The target is an N-acetyltransferase domain-containing protein from Roseateles.

Target sequence: MGCAALTVRQSVDRARSLALIERAAAFEVTGGVTVNDLVNGCALFDVVDGEGRAVAAFALRVDQFEAGRQLSVTAAGGEGDNGATEAMAAWCERQAGEHIGARVLTCQTRRRGLVRRLERQGYRVTGYVLSKEI

Starting nanobody, numbered sequentially along the chain: QVQLVESGGGLVQAGGSLRLSCAASGYTFSNYAMGWFRQAPGKEREGVAAMSSNGLLPLYADSVKGRFTISRDKGKNTVYLQMDSLKPEDTATYYCAANNILTLDGSWDHWGQGTQVTVSS

Predicted starting complex, target first:
């Protein structure tokens, strides 16, 4: 189904956006982190199809470090395999470069399939998160 | 004990400008997004513009992009809305709001009492 038909818009229905994110718990990497924890302090966006229906949603945060700005996708989720990852990535890259002036765009995931899809878009794995239950 | 106080509303001719201010008090809003919503008579309240807590990520409704600019003192509890090229359809009561999540959908936790903006033709 045509990836060119997917666009990104600001969330117009917070509850719907959060529900889409919650369906894919791929972005919490330690267990016990809720969607509300992941989106706290973030802006919400939807990936919409040609009929205006939200098929995926994601959360963004911008931070200023000494080396420059960082744009982070802190959570994302959706209703299936429809090109939403690629649409989100392209849109976020444009925002990072053209509008925010970010040095780097980051995300975290436990899903190897998502890692492979993002690597085809030029992302690199730059680290690992280690955890131990106490 | 959180209070949001808007100021700067008024009557202006189409094509003119106004600057709204909103100050938060009670306890620290350093971690909150702040933003502006508006409601015209007979219509639902709609998001206009919002800014992340650190002042780095603004959102705008499509209807105001290029005409309105939101800004925020760095980490302080004050947000501003510069409204340029005003149109009669911008006439509304404008509300300041604060929330943990940055959206324009109106599901925000804290609200001011509103300030009237009227744009005459």
């Amino acid at each position: 189904m045509g990836c060119a038909a997917l666009t990104v818009r600001q969330s117009v229905d917070r509850a719907r956006s959060l529900a889409l994110i919650e369906r894919a718990a791929a972005f919490e990497v330690t267990g016990g982190v809720t969607v509300n924890d992941l989106v706290n302090g973030c802006a919400l966006f939807d990936v919409v199809d040609g009929e205006g229906r939200a098929v995926a949603a994601f959360a963004l945060r911008v931070d200023q470090f000494e080396a420059g700005r960082q744009l982070s996708v802190t959570a994302a989720g959706g209703e299936g395999d429809n090109g939403a990852t690629e649409a989100m990535a392209a849109w976020c890259e444009r925002q990072a470069g053209e509008h925010i002036g970010a040095r780097v765009l980051t995300c975290q995931t436990r899903r190897r399939g998502l890692v492979r899809r993002l690597e085809r878009q030029g992302y690199r794995v730059t680290g690992y998160v280690l955890s131990k239950e106490i | 004990q959180v209070q949001l106080v808007e100021s700067g509303g008024g009557l202006v001719q189409a094509g003119g400008s106004l600057r709204l201010s909103c100050a938060a008090s009670g306890y620290t809003f350093s971690n909150y997004a702040m933003g502006w919503f508006r409601q015209a008579p007979g219509k639902e309240r709609e998001g206009v513009a919002a800014m992340s807590s650190n002042g780095l990520l603004p959102l705008y409704a499509d209807s105001v992009k290029g005409r309105f600019t939101i800004s925020r003192d760095k980490g302080k509890n004050t947000v501003y809305l510069q409204m340029d090229s005003l149109k009669p359809e911008d006439t509304a009561t404008y509300y300041c709001a604060a929330n943990n999540i940055l959206t324009l959908d109106g599901s925000w936790d804290h609200w001011g009492q509103g300030t009237q903006v009227t744009v005459s033709s």

All structures and binding effects here are computed predictions, not measurements.

## Mutant 1: N100K/L102I

Predicted affinity after N100K/L102I turns out much lower. In the parent sequence, these CDR3 residues make main-chain hydrogen bonds with the target backbone, N100 to G41 and L102 to C42 and L44, while the leucine rests on target A43. The mutant cannot be placed reliably, so we can't tell which contacts give way.

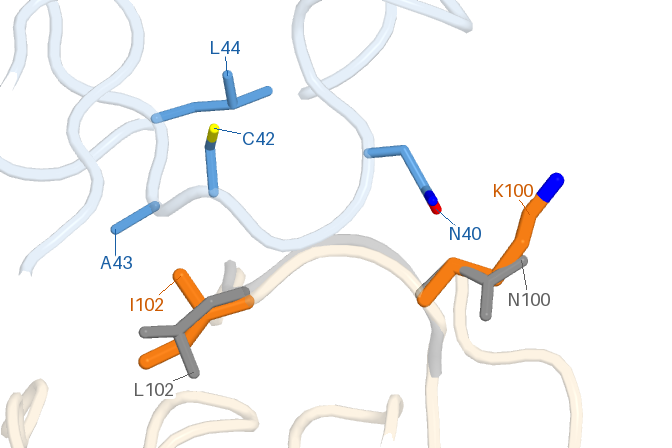
L102I/N100K overlaid on the parent's pose near target N40, C42, A43 and L44, with old side chains gray, new ones orange and target residues blue. Here and below, any dashes link polar atoms that lie close in one sampled model; the description keeps to bonds found in a majority of the models.

## Mutant 2: L102I

The bottom line on L102I alone is poorer predicted binding. Isoleucine keeps the backbone pairing and the contact with target A43, and adds packing on target C42. Binder T103 and L104 also reach target R14 and Q10, respectively, so the contacts don't explain the loss.

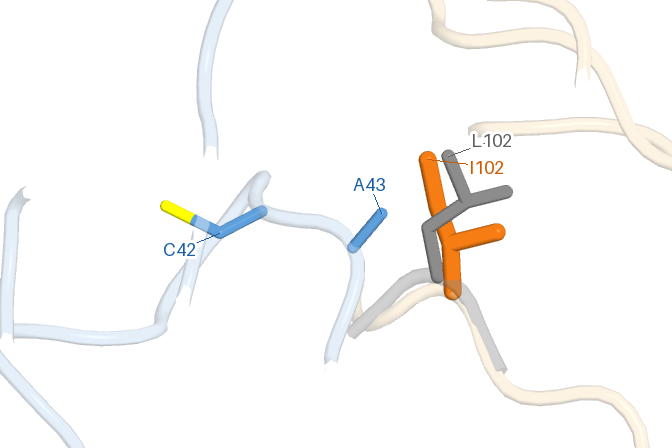
L102I beside target C42 and A43.

## Mutant 3: L57E

L57E makes modelled binding much weaker. This CDR2 leucine lies against V62 on a target strand. The mutant has no trustworthy pose, but a carboxylate would presumably pay to shed its water there and get little back from a valine.

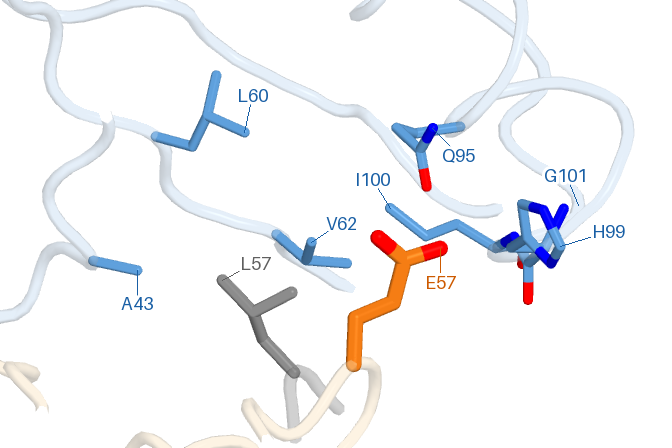
L57E overlaid on the parent's pose near target A43, L60, V62 and I100.

## Mutant 4: L104H

The binder takes L104H, and what follows is a large predicted impairment. L104 in CDR3 only grazes target Q10 and S11, which hardly accounts for the effect, and the mutant's placement is uncertain. Perhaps leucine supports the loop's shape in a way a polar ring cannot.

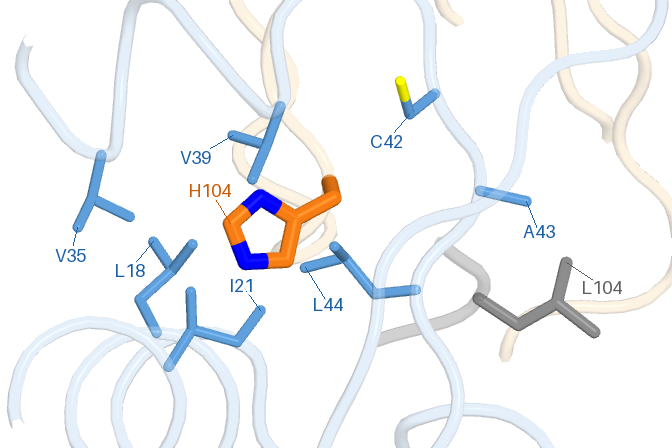
L104H overlaid on the parent's pose, with target L18, V39, C42 and L44.

## Mutant 5: N99D

In the modelled complex, N99D binds far more favorably than the parent sequence. The CDR3 asparagine merely brushes R14 on a target helix, whereas aspartate, almost the same shape but negatively charged, forms a salt bridge with it.

The neighbors join in: the backbone of binder I101 now hydrogen-bonds to R14, and binder T103 both bonds to it and packs against it. My reading is that the charge holds the arginine where the loop can gather around it. N99D is carried forward into the parent sequence.

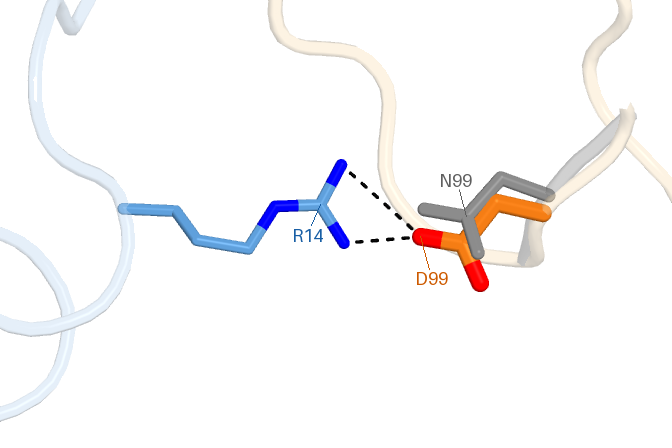
N99D beside target R14.

## Mutant 6: S53R

Modelling suggests that with S53R the binder roughly retains its affinity. Neither serine nor arginine at this CDR2 position makes a lasting contact with the target, so the added charge appears to have no partner. The parent sequence keeps serine.

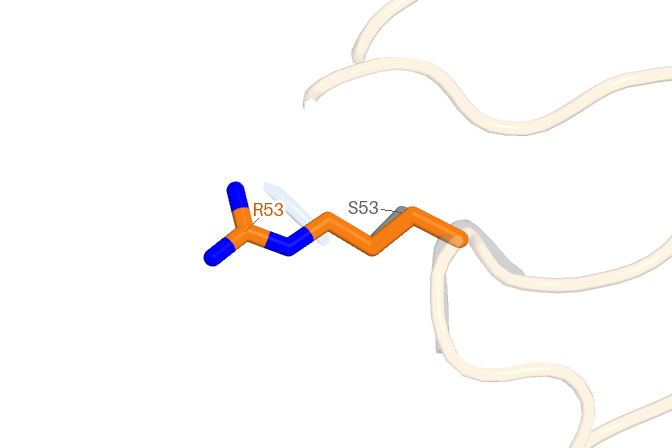
S53R, with no target residue near enough to draw.

## Mutant 7: D99E/S107K

Computed affinity following D99E/S107K comes out far lower. Both original residues engage target R14, D99 by its salt bridge and S107 by packing and a backbone hydrogen bond. Glutamate may carry the charge too far out, and lysine may repel the arginine, but with paired mutations and no dependable pose these remain guesses.

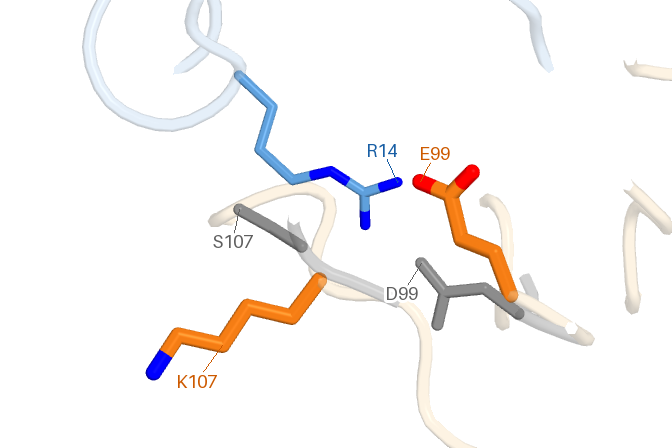
D99E/S107K overlaid on the parent's pose near target R14.

## Mutant 8: L102E/D105Y

For L102E/D105Y, the prediction is much poorer binding. E102 still touches target A43 and pairs with the backbone of C42, but loses the main-chain bond to target L44. Binder D105 lies along target V12, D13 and R14, bonding to the arginine's backbone and pairing with its charge; tyrosine keeps only the V12 contact.

Binder I101 and T103 also lose their hydrogen bonds to R14. New contacts with target Q10 and S11 apparently cannot make up for a loop loosened in several places.

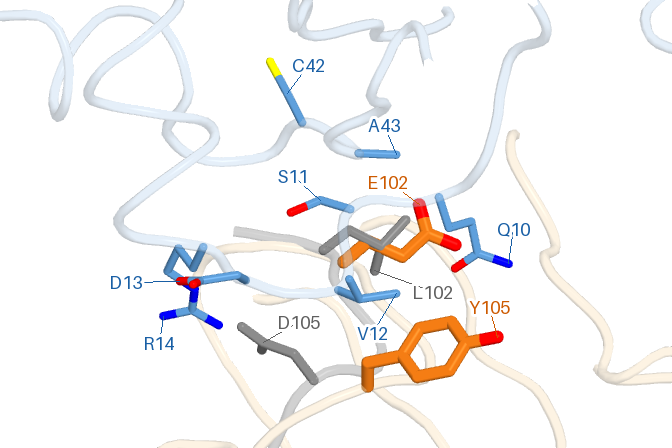
D105Y/L102E with target V12, D13, R14, C42 and A43.

## Mutant 9: N54I/L57W

N54I/L57W is predicted to make binding much weaker. Binder N54 hydrogen-bonds to the backbone of target V62, and isoleucine, with no polar side-chain group, just leans on that valine. The tryptophan spreads beyond V62 onto target A43, F45, L60, L71 and I100.

Meanwhile binder L56 trades target D63 and Q64 for target I100, and binder L59 leaves target A43. The cost could lie in the missing hydrogen bond or in a rearranged CDR2. Either way, broader hydrophobic contact doesn't rescue the pair.

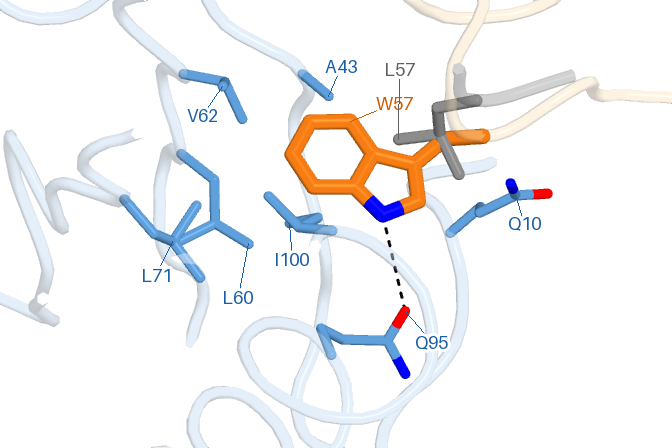
L57W, with the old binder overlaid on the new pose, near target A43, L60, V62, L71 and I100.

## Mutant 10: I101N/T103Y

With I101N/T103Y in the binder, a large computed loss follows. In the parent sequence, I101 sits against target R14, V39 and L44, and T103 touches L44 while hydrogen-bonding to R14. No convincing pose emerges for the mutant. Asparagine is probably a poor match for that nonpolar patch, and tyrosine would put its hydroxyl much farther out than threonine does.

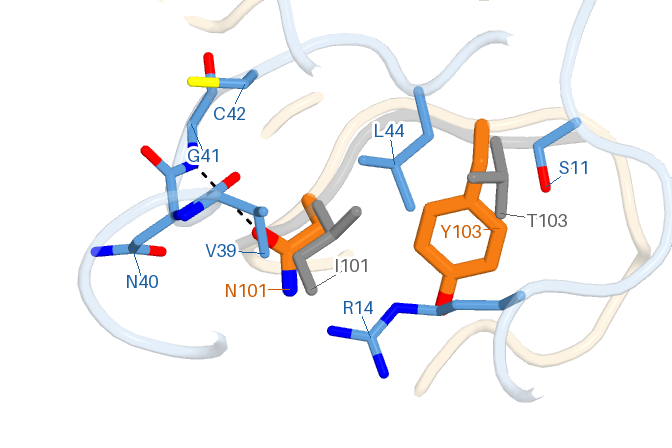
I101N/T103Y with target S11, R14, V39 and L44.

## Mutant 11: N100D/T103Q

The N100D/T103Q complex is modelled as far less favorable than the parent's. Besides its backbone bond to target G41, binder N100 packs against and hydrogen-bonds to target N40. Aspartate removes the amide's donor, while glutamine replaces the compact threonine beside target R14 with a longer, more flexible chain. Either might matter, but the mutant's pose is too uncertain to say.

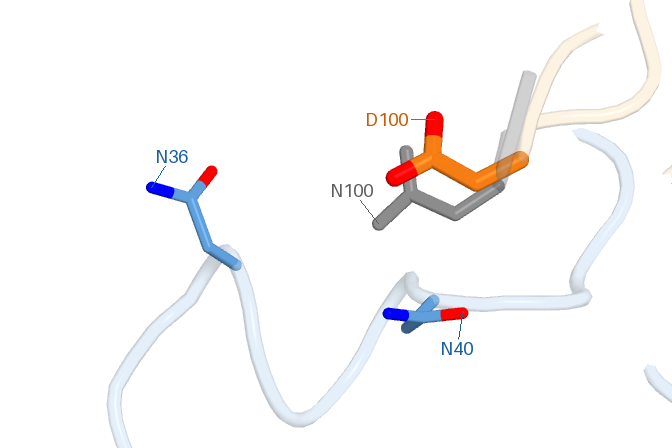
N100D near target N36 and N40.

## Mutant 12: L57S

The model has the binder losing much of its affinity on L57S. Serine is likely too short and polar to cover target V62 as leucine does, though there is no reliable pose to inspect. Taken with L57E, this suggests that position 57 needs nonpolar bulk, and that avoiding a charge is not enough.

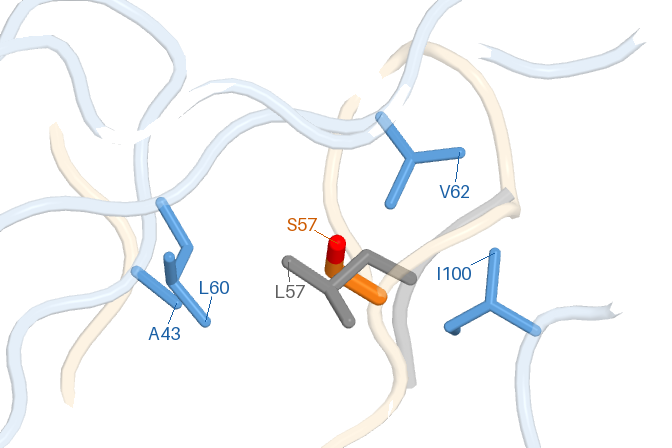
L57S overlaid on the parent's pose near target A43, L60, V62 and I100.

## Mutant 13: I101Y

Expected affinity after I101Y turns out much lower. Tyrosine keeps the packing on target R14, V39 and L44, reaches target L18 and hydrogen-bonds to target N36. However, its backbone no longer bonds to R14, binder T103 loses its own bond to that arginine, and binder N100 loses its bond to target N40. The ring seems to fit only at the expense of the loop's polar network.

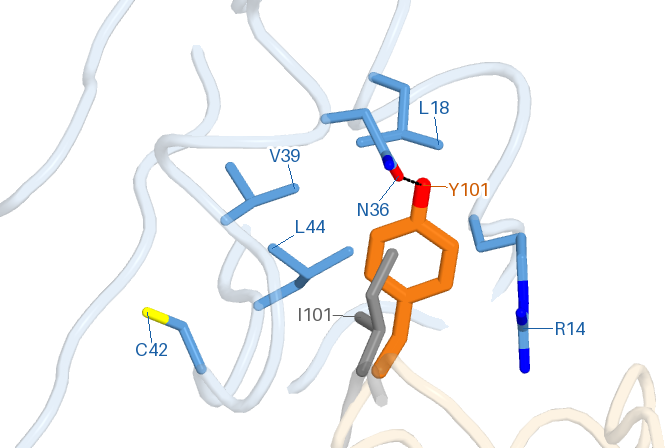
I101Y among target R14, L18, N36, V39 and L44.

## Mutant 14: N100L/I101F

The verdict on N100L/I101F is much poorer predicted binding. Leucine cannot reproduce the asparagine's side-chain hydrogen bond to target N40, and phenylalanine puts a ring where isoleucine meets target R14, V39 and L44. The I101Y result makes me suspect the ring, but this mutant has no settled pose and doesn't separate the mutations.

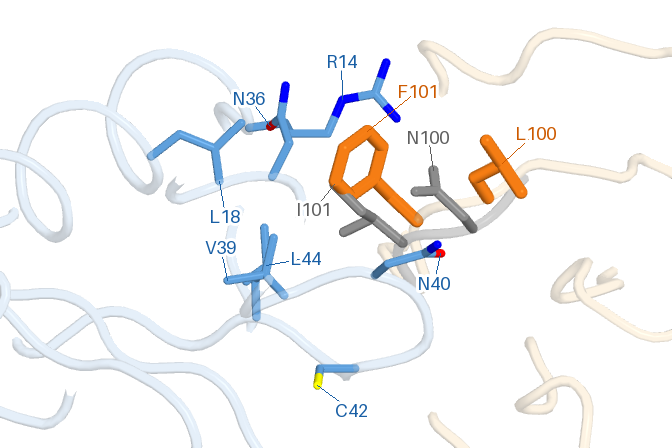
I101F/N100L with target R14, V39, N40 and L44.

## Mutant 15: L56H/L104I

L56H/L104I makes computed binding far weaker. Binder L56 lies along target V62, D63 and Q64, and histidine gives up the D63 contact. I104 packs against target Q10, which leucine only skims, but the backbone bond from binder I101 to target R14 disappears. Both loops are disturbed, so neither mutation can take the blame alone.

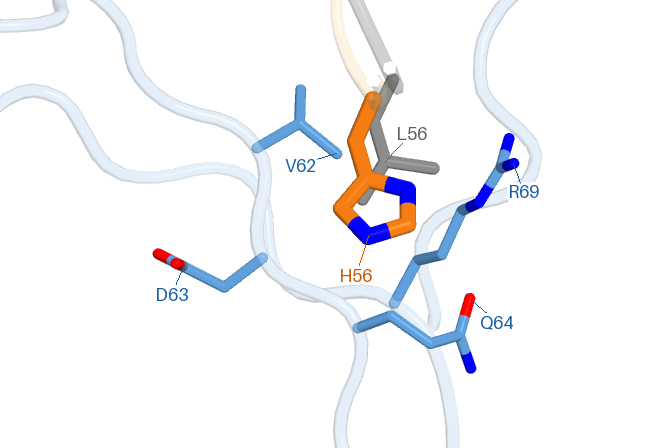
L56H near target V62, D63, Q64 and R69.

## Mutant 16: L56V

Changing the binder by L56V brings a predicted impairment. Valine holds on to target V62 and picks up target R69, but lets go of D63 and Q64. Since both side chains are aliphatic, leucine's advantage probably lies in its reach and shape along this strand.

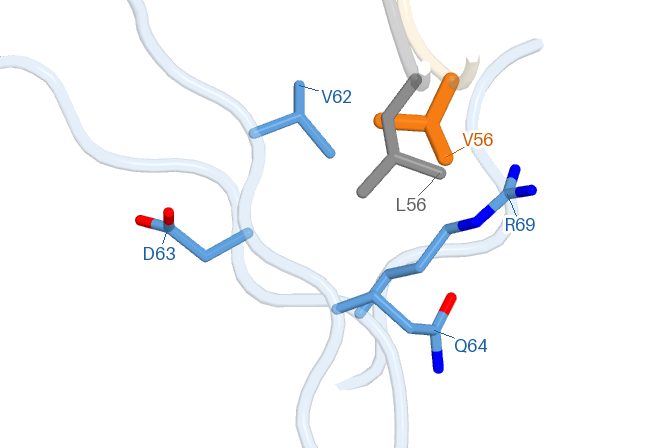
L56V near target V62, D63, Q64 and R69.

## Mutant 17: T103Y/D105R

In the computed complex, T103Y/D105R binds far less favorably than the parent sequence. Y103 still touches target R14, but lacks threonine's hydrogen bond to it and the contact with target L44. R105 retains only target V12, forming no salt bridge with the nearby target D13.

Binder I101 also loses its backbone bond to R14, and binder S107 its packing there. Added bulk and a reversed charge plausibly combine to unsettle the arginine's surroundings.

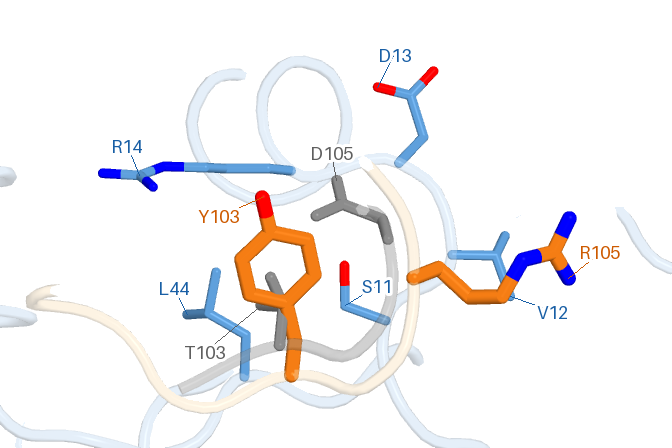
D105R/T103Y with target V12, D13, R14 and L44.

## Mutant 18: N100K/L102I

Modelling suggests that with N100K/L102I, now made alongside D99, the binder gains affinity. K100 gives up the hydrogen bond to target N40 but still lies against it and keeps the backbone bond to target G41. I102 preserves the pairing with target C42 and L44 and the packing on A43.

Further along, binder T103 meets target S11, while binder L104 packs against target Q10 and makes a new main-chain bond with S11. These gains seem to outweigh the losses: binder D105 gives up its packing and salt bridge with target R14, and binder L59 its contact with target A43.

The same pair is strongly unfavorable in mutant 1, and the only difference is N99D. I infer that a loop anchored on R14 can profit from changes it otherwise tolerates badly. Both mutations are kept, with neither separately credited.

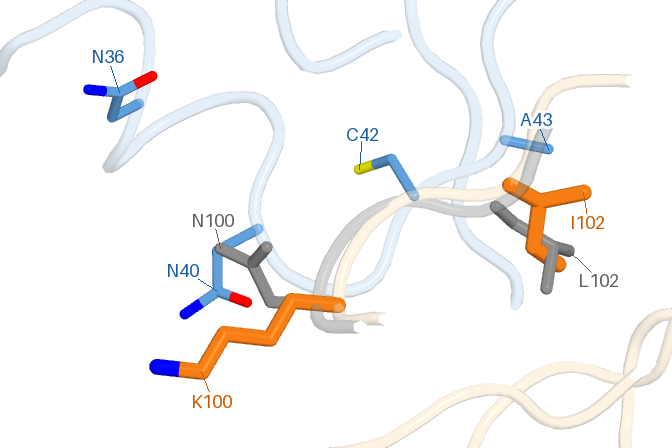
N100K/L102I near target N36, N40, C42 and A43.

## The final design and what the target wants

The best design carries N99D/N100K/L102I and is predicted to bind far better than the start, with a confidently modelled interface.

Final sequence: QVQLVESGGGLVQAGGSLRLSCAASGYTFSNYAMGWFRQAPGKEREGVAAMSSNGLLPLYADSVKGRFTISRDKGKNTVYLQMDSLKPEDTATYYCAADKIITLDGSWDHWGQGTQVTVSS

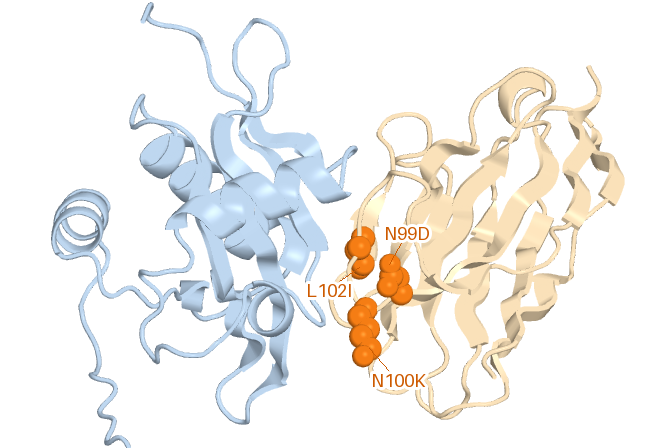
The whole final complex, target pale blue and binder pale orange, with the side chains changed by N99D/N100K/L102I as orange spheres.

The predictions favor a CDR3 built around target R14. That means aspartate at binder position 99 for the salt bridge, isoleucine at 101 against target V39 and L44, and a compact, hydrogen-bonding threonine at 103. Binder D105 and S107 complete the site, though they, like T103, are only tested in paired mutants.

Binder positions 100, 102 and 104 pair with the target's backbone. Lysine at 100 and isoleucine at 102 are favored together once D99 is present, and leucine remains the choice at 104. In CDR2, the models prefer leucines at 56 and 57 against the target strand around V62, with N54 bonding to its backbone.

They disfavor polar residues at 57, a shorter side chain at 56, histidine at 104 and aromatic rings at 101, as well as the combinations that put bulky residues at 103 or 105. Extra packing is a poor predicted bargain when it costs the hydrogen bonds from binder I101 and T103 to target R14.